# Substitutions in a nanobody against pyridoxamine 5'-phosphate oxidase

Target, pyridoxamine 5'-phosphate oxidase from Enemella dayhoffiae (possibly a single domain): MNDPVQELDESECWRLLGSQQVGRLATGAQPRPEIFPVNFVLDEGSIVFRTAPGNKLITLVINNQVAFEVDEYAAEASGWSVVCHGRAAIVEDAERIDRIAGLGLQPWVSTIKTHYVAIEVDEITGRRFNFGEQPEIEG

Starting nanobody, numbered sequentially along the chain: QVQLQESGGGLVQAGGSLRLSCAASGSIVSDYAMTWYRQAPGKQREWVATMNPNGITNYASSVEGRFTLSRDNAKNTVYLQMNSLKPEDTAVYYCNLNDGRRHYWGQGTQVTVSS

Computed backbone of the complex, before any changes:
């Protein structure tokens, strides 16, 4: 392998996506794109996160195409990025809500009802970067 | 071709300890979220604990402080150390690997805690 930027296959993209607990949700341009960090889990090809009712982020994303990104930089001068595209919708099925909570995304303890949003991923792509040589041993 | 095999279950008195093992083939346990679930007869399957690829662990409140996840990458195995066991912990325990698109399950191992 001699290419400093490598495209990742789909299986590797899903593996790397699932290695992270926080990602960046990007909205469409209306009137401008917004980016928000969300704590998420994966379930049946969807990215799932919690939200509160009346959160303006949710009104911007529900029933729309969104992008979702995770990345990591490794100390060995390498890194990767995975980008997903999909449609976001409120999760309404009670059995699915119970499963999602059981994946470790438990409801908030508050007076405000917890809502779950799923991004059904319909495109996933990723890239791996190689930035250079390993750091020299201290002399 | 992912296969998960649980072991280490058994009968133990309340207050005792057991260590469950989940050995994987066809996948690498450190690459994916590895989760233990349990199911008592007539009840819904309950989440117990998850270890993420980065080694961060999360526990259900009912077991936090008593159960500990660990892994041995050389043996491609995840462990659930269960201490201070209670009769309420009686269930079949299932190992789960989540690759984001599918959940893979073992056949389960029975844990019975007598009073």

All structures described here, and every gain, loss or lack of change, were computed rather than measured.

Trial 1. The starting design, as parent, received Y32->R/G100->M/R101->M/H103->N. In CDR1, Y32 had rested against target R15. In CDR3, G100 had hydrogen-bonded backbone to backbone with target G45, and H103 had hydrogen-bonded to target D43. R101 had formed a salt bridge with target E10, a hydrogen bond with S11 and a packing contact with W14. Predicted affinity fell sharply. No reliable binding pose emerged, and the loss could not be assigned to any one substitution.

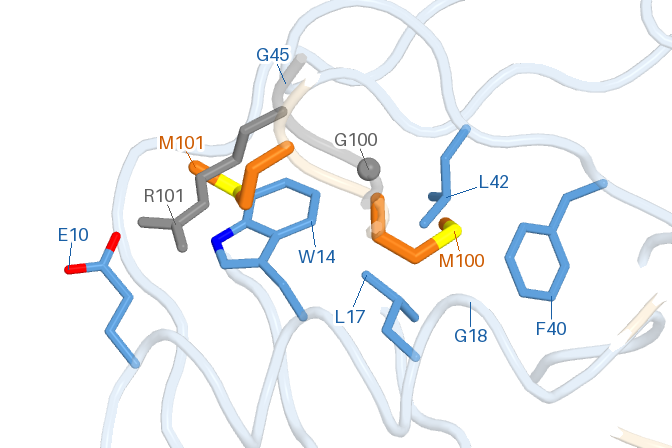
G100->M/R101->M laid onto the parent's pose near target E10, W14, L42 and G45, with old side chains gray, new ones orange and target residues blue. Each close-up shows one of several predicted models, with close polar atoms joined by dashes; the text follows the consensus of the predictions, so the two can differ.

Trial 2. R101->Y alone replaced the CDR3 arginine that met target E10, S11 and W14 along one helix. The variant underperformed badly in silico, and the model could not place it with confidence. Tyrosine can pack against tryptophan, but it lacks arginine's charge and flexibility. Losing the pairing with E10 while having to accommodate a rigid ring may have been too much for this loop.

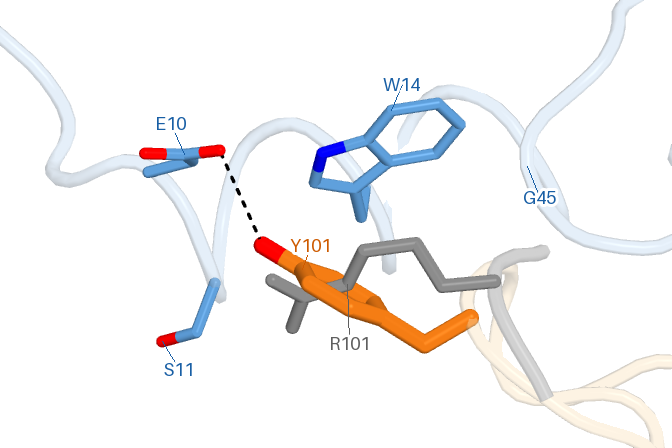
R101->Y beside target E10, S11, W14 and G45.

Trial 3. Y32->H/T50->I/P53->L/R101->E spanned all three CDRs. Y32 had leaned on target R15, T50 had grazed target L103, P53 had sat against target S19, and R101 had paired with target E10. The modelled interface deteriorated, and no dependable pose was found. A glutamate facing E10 would turn attraction into repulsion, although the other substitutions may also have contributed.

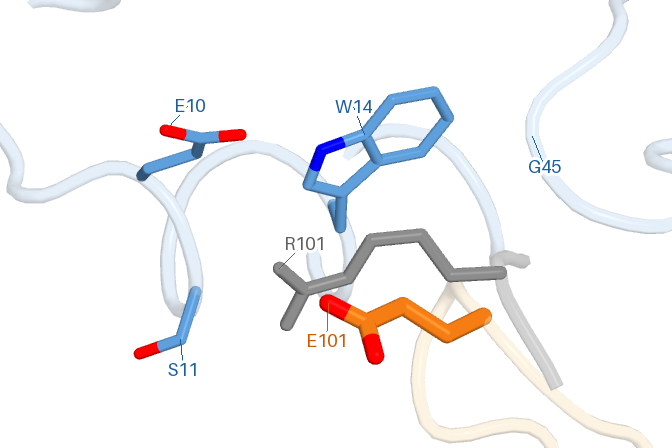
R101->E beside target E10, S11, W14 and G45.

Trial 4. In D31->L/N52->K/P53->A/N58->R, the CDR1 substitution removed a salt bridge to target R15. In CDR2, N52 had packed against target Q21, N58 had only brushed it, and P53 had contacted target S19. A steep fall in predicted affinity followed, with no credible pose. Leucine cannot balance an arginine's charge, which offered one possible explanation among several.

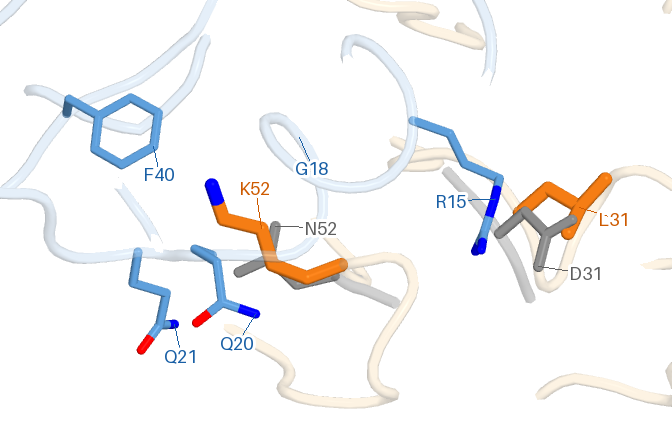
N52->K/D31->L near target R15, G18, Q20 and Q21.

Trial 5. Y32->D/P53->F/N98->Y/R101->M altered the residues facing target R15, S19, L42 and E10, respectively. Of these, N98 in CDR3 had hydrogen-bonded to the backbone of L42, in a target strand. This combination underperformed the parent by a wide margin in silico, and its placement remained uncertain. Tyrosine would struggle to reproduce a short amide's bond to the backbone, but that effect was not isolated.

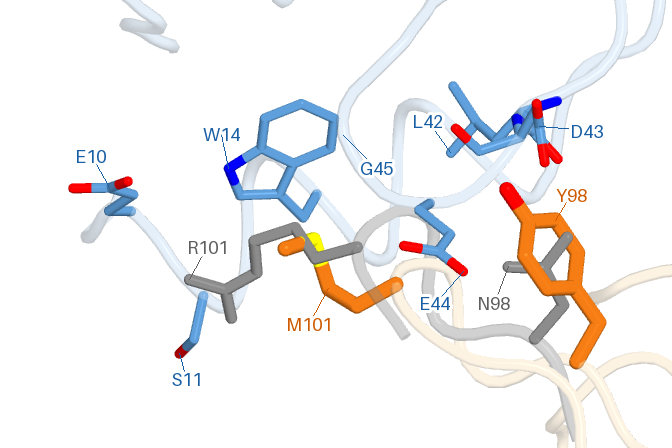
R101->M/N98->Y near target E10, W14, L42 and D43.

Trial 6. N52->W enlarged the CDR2 residue that lay against Q21 in a target loop. Predicted affinity rose, and the variant became the parent. W52 kept the packing and added a hydrogen bond to Q21, while framework residue W47 traded its packing on target G102 for L103. The indole ring offers a broad surface as well as a hydrogen-bond donor, and it probably covered this patch more fully than asparagine had.

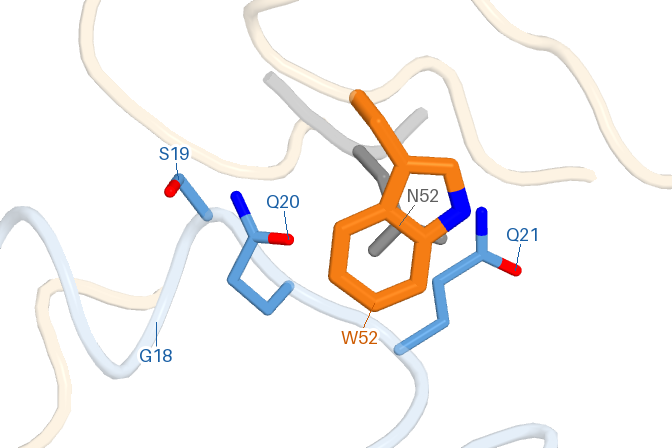
N52->W beside target G18, S19, Q20 and Q21.

Trial 7. W52->H/N58->H/G100->Y/R101->M changed both CDR2 and CDR3. W52 had bonded to target Q21, with N58 at the fringe of Q21 and Q106. G100 had held the backbone of target G45, and R101, in this parent's model, had packed on target W14. Predicted affinity was essentially unchanged, so the parent stayed.

The pose had shifted. H52 bonded to the backbone of target L103, and H58 met target G104. Y100 lay against target W14, G18 and L42, with backbone bonds to E44 and G45, while M101 contacted target W14 and G45. The new packing may have offset what was given up, so neither G100 nor R101 was indispensable in this arrangement.

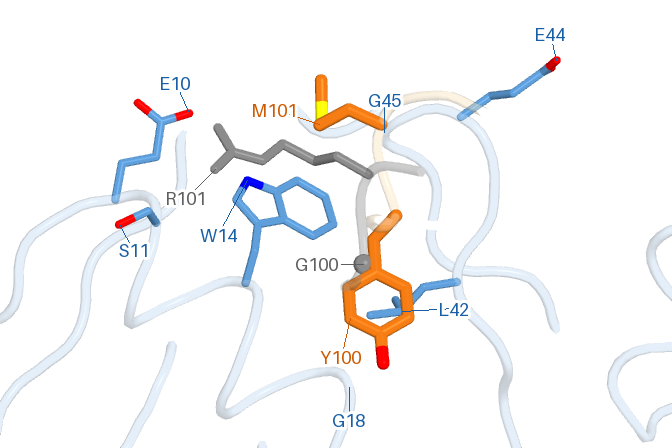
G100->Y/R101->M near target W14, G18, L42, E44 and G45.

Trial 8. D99->Y replaced a CDR3 aspartate that had made only glancing contact with target W14. The modelled interface deteriorated severely, leaving no trustworthy pose. So faint a contact did not explain the loss. The aspartate may have supported the loop's shape, or the ring may not have fitted.

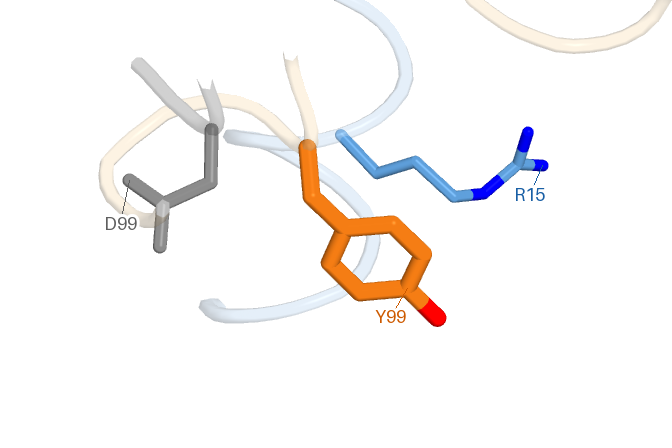
D99->Y near target R15.

Trial 9. H103->Y was made in CDR3, where the parent's histidine only skimmed target L42, D43 and L103. The variant outperformed the parent in silico and was carried forward. Y103 hydrogen-bonded to target D43 and packed against E44 and L103, and binder R101 regained its bond to target S11. The longer, hydroxyl-tipped ring apparently suited a site that combined acidic groups with a nonpolar surface.

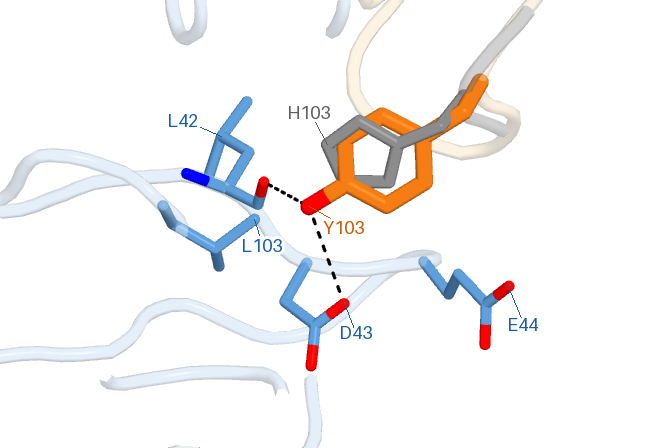
H103->Y beside target L42, D43, E44 and L103.

Trial 10. P53->R exchanged the CDR2 proline resting on target S19 for a long, positive side chain. Predicted affinity dropped steeply. R53 kept the S19 contact and formed a salt bridge with target E72, but it also came close to the like charge of target R15. Binder D31 lost its salt bridge to R15, and the bonds from N98 and G100 to the target backbone at L42 and G45 disappeared. New contacts from D31 and W52 evidently did not compensate. Repulsion, perhaps together with the loss of proline's rigidity, seemed to have unsettled the wider interface.

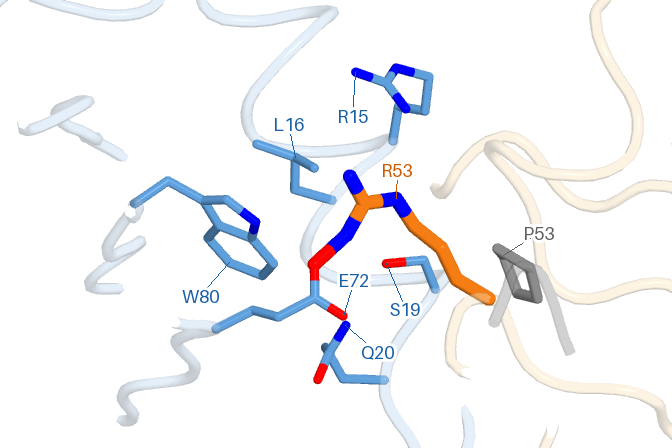
P53->R among target R15, S19, Q20 and E72.

Trial 11. D31->Y/A33->Y/D99->V/G100->V made CDR1 and CDR3 more hydrophobic. D31 had paired with target R15 and G100 with the backbone of target G45, while A33 and D99 had lightly touched target G18 and W14, respectively. In silico, the variant underperformed heavily and had no well-defined pose. The missing aspartates or crowding against the target helix could have been responsible.

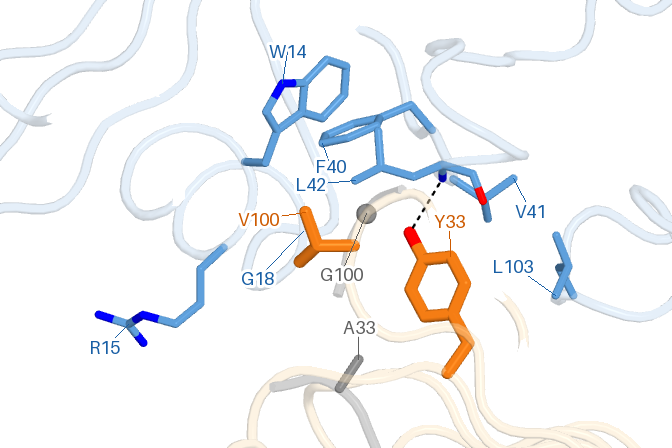
G100->V/A33->Y near target W14, R15, G18 and L42.

Trial 12. W52->N/I56->T/N58->Y/R101->L restored the original asparagine at position 52. W52 had packed and bonded at target Q21, which I56 and N58 just reached, and R101 had engaged target E10, S11 and W14. Predicted affinity fell. N52 still packed on Q21 without the hydrogen bond, T56 and Y58 remained peripheral, and L101 kept only the W14 contact. Hydrogen bonds appeared elsewhere, including one from binder N54 to Q21, but probably could not make up for losing both the indole and the arginine.

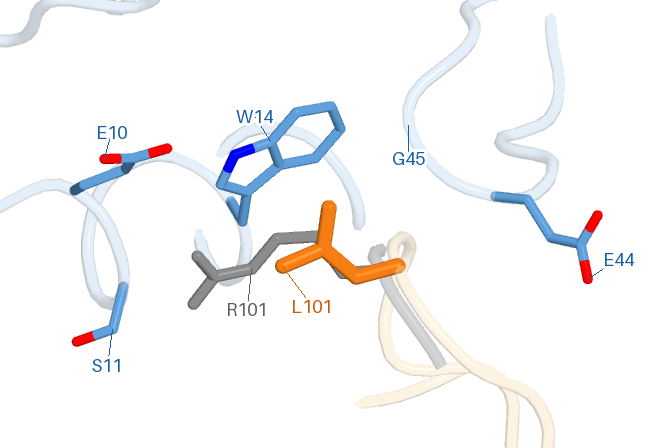
R101->L beside target E10, S11, W14 and E44.

Trial 13. D31->S/Y32->V/I56->T/Y103->F trimmed the CDR1 pair that held target R15, the CDR2 residue skirting target Q21, and the tyrosine bonded to target D43. The modelled interface deteriorated. S31 and V32 still contacted R15, but a backbone hydrogen bond took the place of the salt bridge, and T56 stayed marginal. F103 packed on target D43 and E44 without hydrogen bonding, and binder G100 and R101 lost their bonds to target G45 and S11. The pattern suggested that packing alone was a poor substitute for these polar contacts.

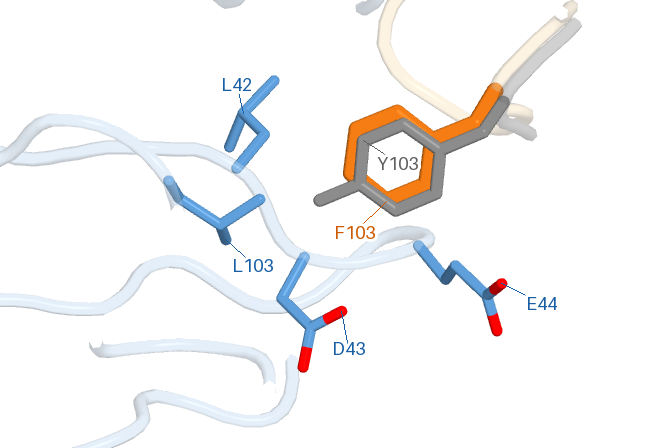
Y103->F beside target L42, D43, E44 and L103.

Trial 14. Y32->L/P53->S/D99->E/G100->T replaced the residues lying against target R15 and S19, the aspartate grazing target W14, and the glycine bonded to target G45. The result was a large fall in predicted affinity, and the model settled on no convincing pose. Changing both a proline and a glycine could have reshaped the loops, though no contacts were available to support that idea.

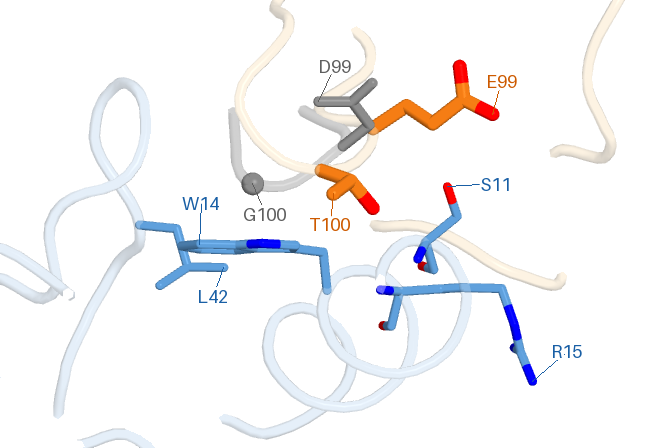
G100->T/D99->E laid onto the parent's pose near target S11, W14, R15 and L42.

Trial 15. N54->K put a positive charge at a CDR2 position that had no consistent contact with the target. Predicted affinity held about level, and the parent was retained. K54 formed a salt bridge with E72 in a target strand, while binder W52 lost its hydrogen bond to target Q21 and W47 its packing on target L103. These changes may have cancelled out, and exposed salt bridges often add little because both charges must give up water.

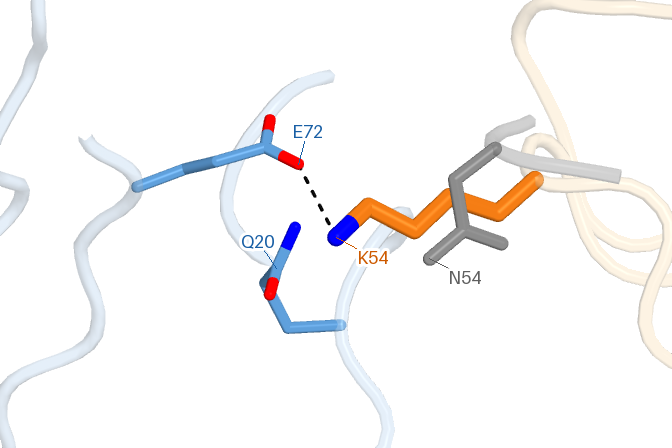
N54->K near target Q20 and E72.

Trial 16. A33->V/N54->K/I56->V/N58->Y changed residues at the edge of the interface. A33 had brushed target G18, I56 and N58 had brushed target Q21, and N54 had lacked a stable partner. The combination outperformed the parent in silico and replaced it. K54 again paired with target E72, and Y58 hydrogen-bonded to target Q21 and packed on G104, whereas V33 and V56 made only light contact. Binder W52 gave up its Q21 bond but reached target V41, and Y103 reached target R99. W47 exchanged packing on target L103 and G104 for a bond to the G102 backbone. K54 had been neutral alone and Y58 had been peripheral in trial 12, so the gain may have depended on the combination.

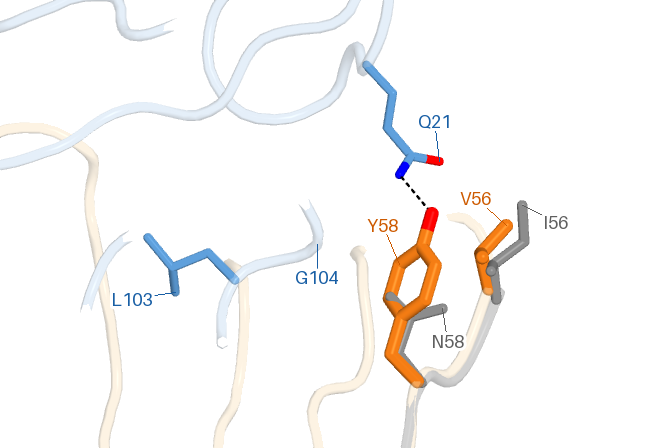
N58->Y/I56->V near target Q21, L103 and G104, with the old binder laid onto the new pose.

The best design overall carried A33->V/N52->W/N54->K/I56->V/N58->Y/H103->Y. It far outperformed the starting nanobody in silico, and its interface was predicted with confidence.

Final nanobody: QVQLQESGGGLVQAGGSLRLSCAASGSIVSDYVMTWYRQAPGKQREWVATMWPKGVTYYASSVEGRFTLSRDNAKNTVYLQMNSLKPEDTAVYYCNLNDGRRYYWGQGTQVTVSS

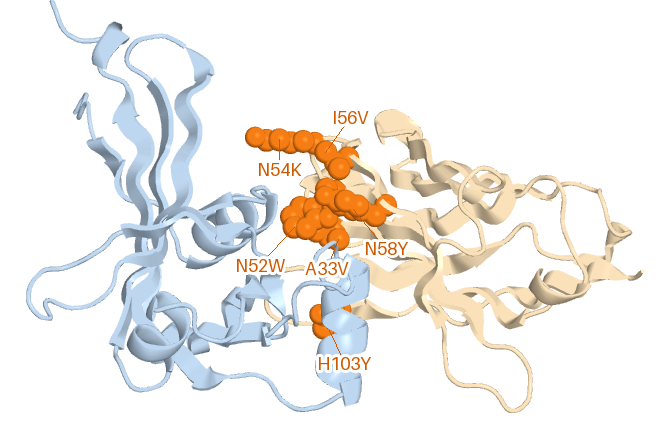
The whole final complex, with the target pale blue, the binder pale orange and side chains that differ from the start as orange spheres.

Against this target, the predictions favored aromatic side chains that could both pack and hydrogen-bond. The clearest cases, each tested alone, were binder W52 at target Q21 and binder Y103 at target D43 and E44. Binder Y58 near target Q21 and G104, and K54 opposite target E72, were favored only as part of a group.

Along the target helix, the predictions favored keeping acidic D31 and aromatic Y32 against R15, compact P53 against S19, and positive R101 against E10 and W14, although the evidence for D31 and Y32 came only from combinations. Hydrogen bonds to the target backbone completed the modelled interface, from binder N98 to L42, G100 to G45, W47 and T50 to G102, and W52 to L103. Replacing G100 and R101 was tolerated only in a shifted pose, with no predicted gain.

The substitutions to avoid, by these predictions, were arginine at binder position 53, close to target R15, and tyrosine at binder positions 99 or 101. Neither an added ring nor a new salt bridge was enough to raise predicted affinity unless it also suited the surrounding residues.